User: A tyrosine on a helix rich in hydrophobic side chains marks one end of the site on mitochondrial phosphatidylglycerophosphatase GEP4 from Pentapetalae. How does a 63-residue minibinder meet that surface?

Target: MWWKDLRATLSQRINVEGIGSSASVLVKDQHLALPHVLVPDVRYIDWGELQRRGFKGVVFDKDNTITVPYSLTIWDPLDASIERCKSVFGNDIAVFSNSAGLFEYDHDGSKASALEKAIGIKVIRHRVKKPAGTAEEIEKHFGCKSSQLVMVGDRPFTDIVYGNQNGFLTILTKPLSLAEEPFIVRQVRKLEMSLMNYWLKRGMKPISHNLLPDAMECVKDPPTL

Starting binder: METILPLEEDDKGYYILVRFNEDTGELKFYVYDEDGNLISSPPSERIYKLLAYVFEEASKYDR

Here is the predicted structure of the unmutated complex.
């Protein structure tokens, strides 16, 4: 019972780092919430350039990154970019979600299996919710170091923190739709974005990535149809 | 910027009011019970544990 501990908190020190929480960047290491690349969505990513730079694969968050929340289908406007990503990286593309494939919410892997069947992209099974954990499961899946991988997501304090802690190139996208986000998620997102934008305005930067020192070189305008 | 981070446990509602001054970077937290009574207003290690819990609970809706 969460609430009953409130009175005890006033007399104890709490190490937010020891909790493994996305809230830890409120007190330290704020640069971990800062992406290497910020784009409106995946259509603005030059997949060919990433491959030419030595990246060997791409890891996507699902909801609000490649699907609208709760959908099992790629958001239609992203189809051409996702097909280009598959053309460039082949089978070295995966989903890493705090829902599908995460043991806590997907005990038998059925959500992950349904998603894989629906979108044709492998879903990594794992036991530790972002931003906590190591890249071990992802590195086993790809057969390479996370420093050769790209992490794409829409949440600074989860996807971007996880990616930066583990040496990925991190790309932040805007959410595809806010219409189906629960109120608590929208409030948390509002706080995350406000803090990230403030830190960026102060000139804070992530640690530069060795394979892409000038991150804007992988950003392009989407092709017109 | 102001935002409200709702919590619920044992059918009781609580919330954290967050005030963030986007010009100065000042960040303040206030914890209220469901009747609107202030439980704690200054930042503390406890507030960070509550925030960690709220962020965790919010992630459960990321389906």
């Amino acid at each position: 019972m969460w609430w009953k501990d409130l009175r005890a908190t006033l007399s104890q020190r709490i190490n937010v780092e020891g909790i493994g929480s996305s809230a830890s960047v409120l007190v330290k290491d704020q640069h971990l919430a800062l992406p290497h690349v910020l784009v409106p969505d995946v259509r603005y990513i030059d997949w060919g350039e990433l491959q030419r730079r030595g990246f060997k694969g791409v890891v996507f968050d699902k909801d609000n990154t490649i699907t609208v929340p709760y959908s099992l289908t790629i958001w239609d406007p992203l189809d051409a970019s996702i097909e280009r990503c598959k053309s460039v990286f082949g089978n070295d593309i995966a989903v890493f979600s705090n829902s599908a494939g995460l043991f806590e919410y997907d005990h038998d892997g059925s959500k992950a299996s349904a998603l894989e069947k629906a979108i044709g992209i492998k879903v990594i099974r794992h036991r530790v919710k972002k931003p906590a954990g190591t890249a071990e499961e992802i590195e086993k899946h790809f057969g390479c170091k996370s420093s050769q991988l790209v992490m794409v997501g829409d949440r600074p304090f989860t996807d971007i923190v996880y990616g930066n802690q583990n040496g990925f190139l991190t790309i932040l996208t805007k959410p595809l739709s806010l219409a189906e986000e629960p109120f608590i998620v929208r409030q948390v997102r509002k706080l995350e974005m406000s803090l990230m934008n403030y830190w960026l305005k102060r000139g804070m930067k992530p640690i530069s990535h060795n394979l892409l020192p000038d991150a804007m070189e992988c950003v392009k305008d989407p092709p017109t149809l | 910027m102001e935002t409200i981070l709702p919590l619920e446990e044992d059918d009781k509602g609580y919330y954290i009011l967050v005030r963030f001054n986007e010009d100065t970077g000042e960040l303040k937290f206030y914890v209220y019970d469901e009747d609107g009574n202030l439980i704690s207003s200054p930042p503390s290690e406890r507030i960070y544990k509550l925030l960690a819990y709220v962020f965790e609970e919010a992630s459960k809706y990321d389906r």

Model: The binder's strands lie along the target helix bearing that tyrosine, Y198, while its own helix reaches the target's L26, F157 and V188. All structures and binding changes here are computed, not measured.

User: True or false: the T3→I variant binds less tightly than the starting design.

Model: False; it is predicted to bind more tightly. Threonine hydrogen-bonds to the target's Q187, whereas isoleucine lies against Q187, K190 and L191. Covering the leucine and the lysine's carbon stem probably outweighs the lost bond. This becomes the running best.

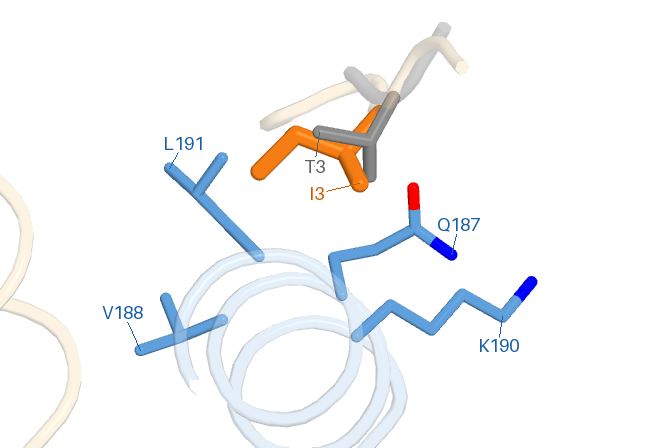
T3→I beside the target's Q187, V188, K190 and L191, with the old side chain gray, the new one orange and target residues blue. Each close-up shows one of several predicted models, with close polar atoms joined by dashes; the discussion ignores those that don't recur across predictions.

User: Should I expect E56→R + D62→L to boost binding?

Model: No, expect a decline. Position 56, in the binder's helix, only grazes the target's K129 either way, though arginine brings a like charge near it. In the tail, leucine trades a salt bridge with the target's R155 for contact with V185. Either swap could be responsible.

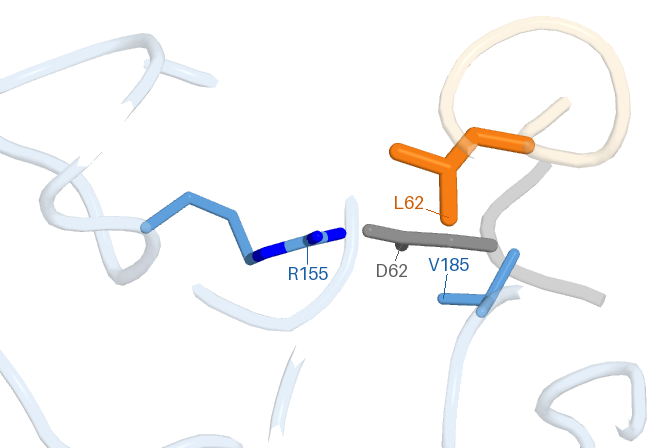
D62→L near the target's R155 and V185.

User: Explain what L27→R does to binding.

Model: It severely impairs predicted binding. This strand leucine just brushes the target's L191 and L195, yet with arginine the complex cannot be placed reliably. A charge may suit those greasy neighbours poorly, or disturb the binder's own fold.

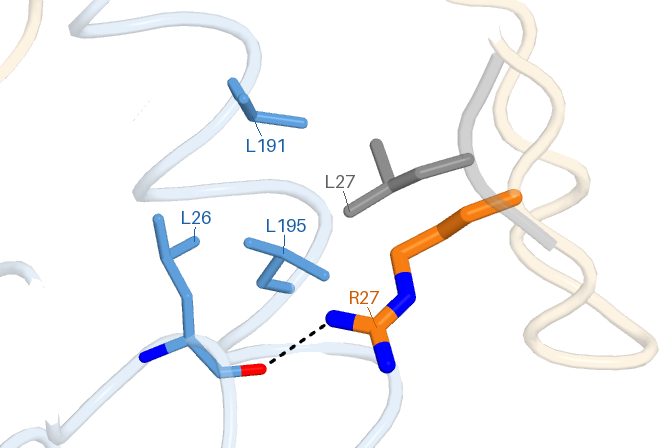
L27→R with the target's L26, L191 and L195.

User: Would F20→W + F55→D be considered affinity-maturing?

Model: No, it sharply erodes predicted affinity. The binder's F20 rests on the target's L191, S194, L195 and Y198, and its F55 sits among L26, F157, V188, L191 and E192. The variant has no dependable binding arrangement. Aspartate in that oily pocket looks costly, but tryptophan's bulk could contribute too.

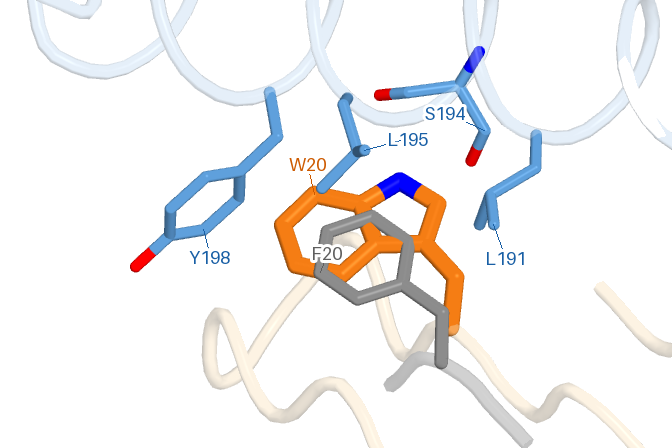
F20→W by the target's L191, S194, L195 and Y198, with the variant laid onto the earlier pose.

User: True or false: L5→Q + E22→L would boost affinity.

Model: False; predicted affinity falls steeply, and the docking becomes uncertain. The binder's L5 lightly touches the target's I184, Q187 and V188, while its loop residue E22 hydrogen-bonds to S194 and makes a backbone bond with K201. Leucine cannot offer a side-chain hydrogen bond, and glutamine makes the first strand more polar, so both are suspects.

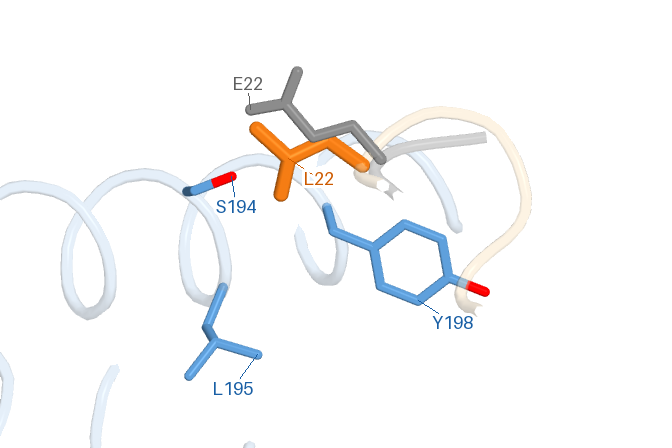
E22→L by the target's S194, L195 and Y198, with the variant laid onto the earlier pose.

User: True or false: the L5→Y + R46→V variant binds less tightly than the running best.

Model: True, much less tightly in the prediction. Tyrosine settles against the target's I184, and valine reaches W3 and R7 from a helix position that had no lasting contact. However, the binder's I4 loses its backbone bond to the target's Q187, and its P6 leaves F183. Unsettling that strand may cost more than the new contacts return.

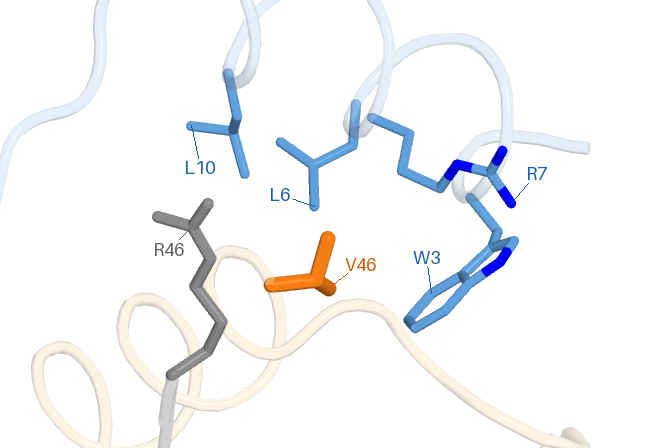
R46→V near the target's W3, L6, R7 and L10, with the old binder laid onto the new pose.

User: Should I expect D10→R + F20→Y to boost binding?

Model: No, expect a large decline. Neither residue at loop position 10 holds on to the target. Tyrosine at 20 keeps the target's Y198 but gives up L191, S194 and L195, and the binder's E22 loses its bond to S194. The hydroxyl may fit this hydrophobic patch badly, although the charge reversal cannot be excluded.

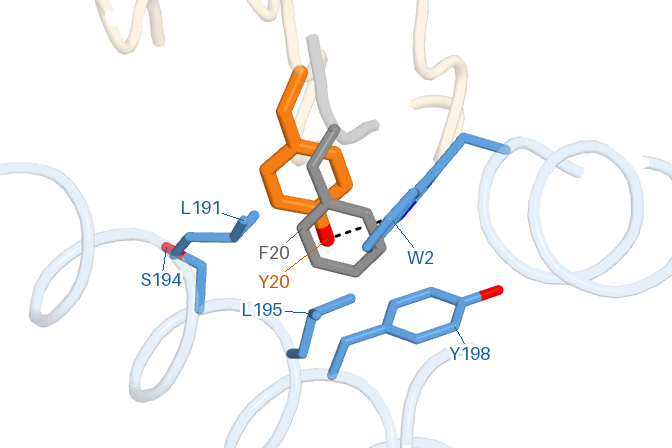
F20→Y with the target's W2, L191, S194, L195 and Y198.

User: Explain what F55→M does to binding.

Model: It leaves predicted binding about unchanged. Methionine keeps the target's F157 and V188 while letting go of L26, L191 and E192, so a flexible hydrophobic chain seems sufficient here. The running best keeps phenylalanine.

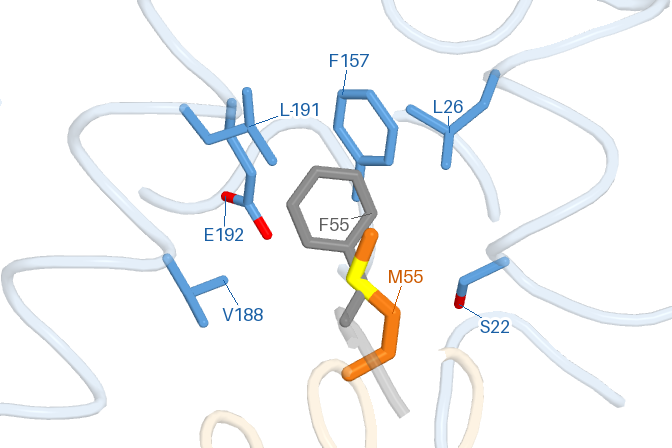
F55→M among the target's S22, L26, F157, V188, L191 and E192.

User: Would E9→Y be considered affinity-maturing?

Model: Yes, it matures predicted affinity. The strand glutamate has no stable partner, whereas tyrosine meets the target's V16 and E17. The binder repositions, bringing its I4 onto the target's W2 and L6 and its P6 onto R13, so the benefit may extend beyond the ring itself. Y9 joins I3 in the running best.

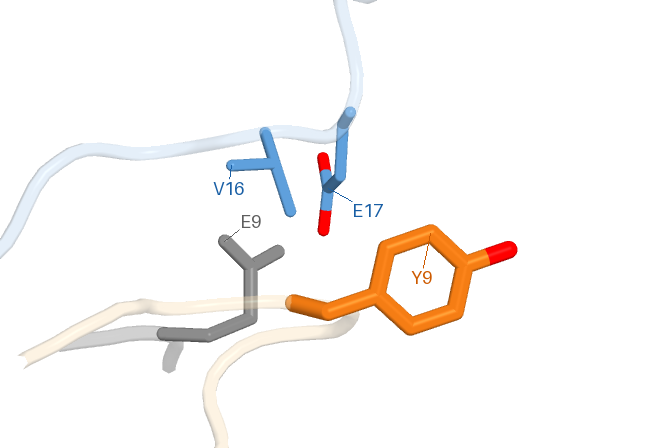
E9→Y by the target's V16 and E17, with the old binder laid onto the new pose.

User: True or false: L7→D + K12→R would boost affinity.

Model: False; predicted affinity drops heavily. The strand leucine lies against the target's V16, but aspartate only skims R7. Arginine at 12 loses the lysine's faint contact with the target's R13. The binder moves, and its P6 loses a backbone bond with the target's I14. Removing a hydrophobic contact plausibly matters, though the swaps are not separated.

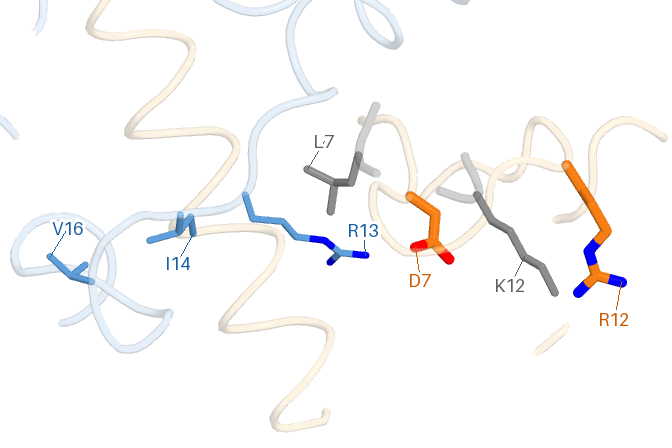
L7→D + K12→R near the target's R13, I14 and V16.

User: True or false: the L7→Y variant binds less tightly than the running best.

Model: True, it is predicted to bind less tightly. Tyrosine finds no lasting replacement for leucine's contact with the target's V16, and the backbone bond between the binder's P6 and the target's I14 again disappears. A compact aliphatic side chain seems to seat this strand better.

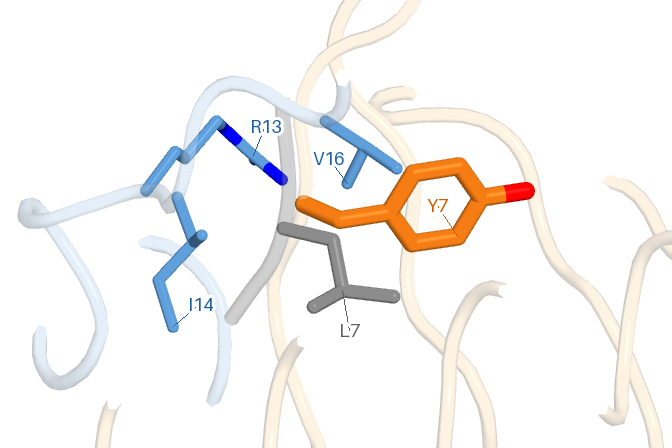
L7→Y near the target's R13, I14 and V16.

User: Should I expect Y9→F to boost binding?

Model: No, expect a decline. Without the hydroxyl, the ring leaves the target's V16 and E17 for L6, T9, L10 and R13, and the binder's I4 and P6 lose the contacts that came with tyrosine. The hydroxyl may influence how the binder sits, though no hydrogen bond accounts for this.

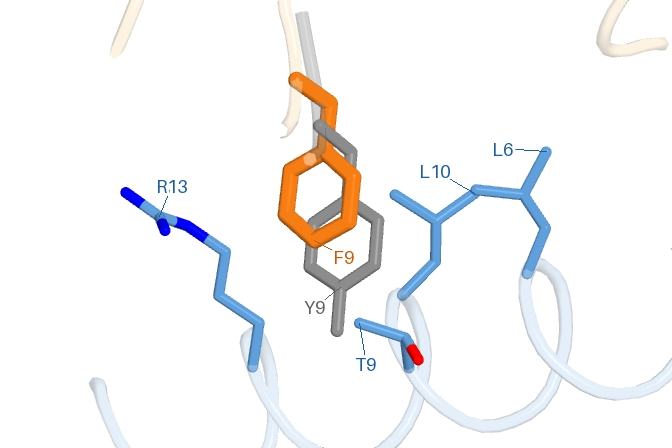
Y9→F by the target's L6, T9, L10 and R13, with the old binder laid onto the new pose.

User: Explain what P43→F + S44→N does to binding.

Model: It enhances predicted binding. Neither original loop residue engages the target. Phenylalanine now covers the target's V27, while asparagine stays clear. The binder resettles, with its L5, V18 and Y48 gaining the target's I184, L191 and V16 respectively, although I4 loses W2 and L6. Added hydrophobic burial is a plausible reason, but neither swap is tested alone. Both enter the running best.

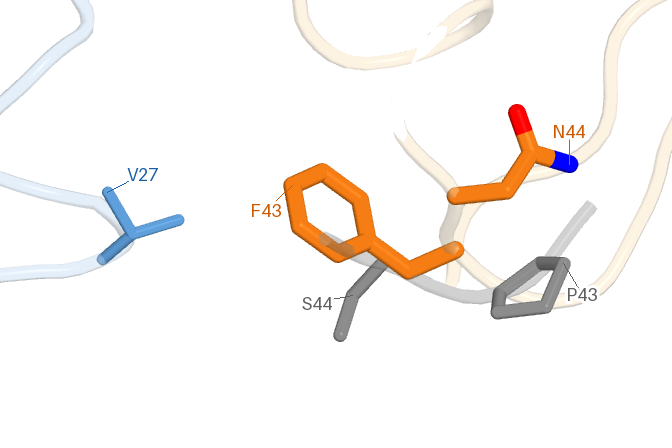
P43→F + S44→N near the target's V27, with the old binder laid onto the new pose.

User: Would Y48→Q be considered affinity-maturing?

Model: No, it erodes predicted affinity. This helix tyrosine spans the target's V16, A23, S24 and V27 and hydrogen-bonds to the S24 backbone. Glutamine merely grazes V27, and the binder shifts. The patch appears to suit a broad ring with a polar tip.

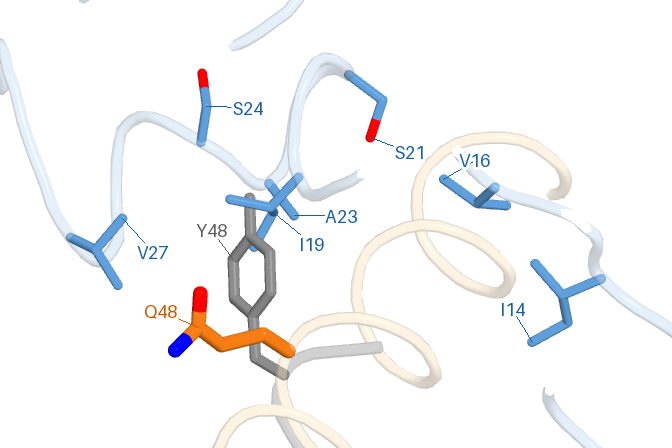
Y48→Q with the target's I14, V16, I19, S21, A23, S24 and V27.

User: True or false: Y9→V would boost affinity.

Model: False; predicted affinity goes far down. In the running best, Y9 no longer has a stable target contact, so direct contacts do not explain this. Valine touches the target's T9, but the binder moves, its F43 leaving the target's V27 and its Y48 leaving V16 and A23. Tyrosine may support the arrangement indirectly.

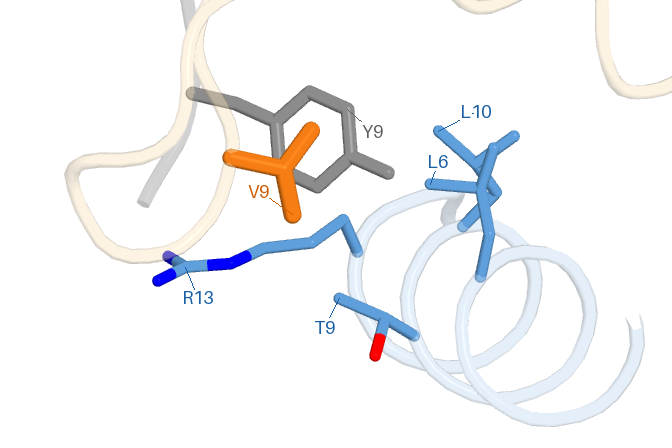
Y9→V near the target's L6, T9, L10 and R13.

User: Which design comes out best overall?

Model: The one carrying T3→I + E9→Y + P43→F + S44→N. It is predicted to bind far better than the start, with a confidently modelled interface.

Final binder: MEIILPLEYDDKGYYILVRFNEDTGELKFYVYDEDGNLISSPFNERIYKLLAYVFEEASKYDR

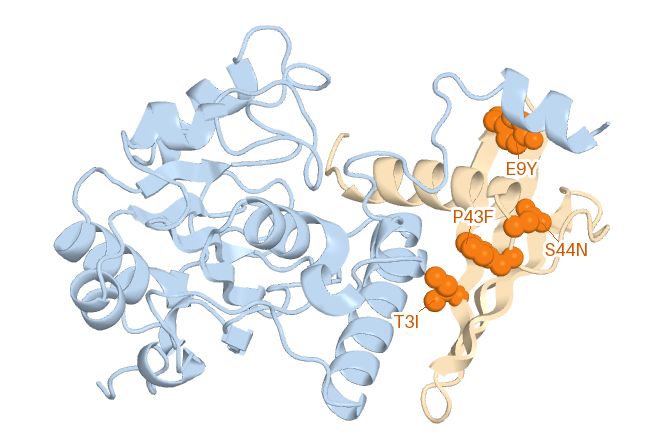
The final complex, with the target pale blue, the binder pale orange and side chains that differ from the start as orange spheres.

User: What does this target want from a binder?

Model: The predictions favor hydrophobic coverage of the target helix from F183 to Y198, notably by isoleucine at binder position 3 and phenylalanine at 20. Binder position 55 accepts phenylalanine or methionine against the target's F157 and V188. Around the target's V27, they favor tyrosine at 48 and the F43–N44 pair. Leucines at 7 and 27 and tyrosine at 9 are worth keeping despite little direct contact in the final design.

Polar contacts border these patches: the binder's E22 bonds to the target's S194, and its E56 and D62 pair with K129 and K111, though none is tested alone. The predictions argue against putting charges beside the hydrophobic patches, replacing the leucines at 5 or 7 with bulkier or polar residues, and accepting a new contact that dislodges established ones.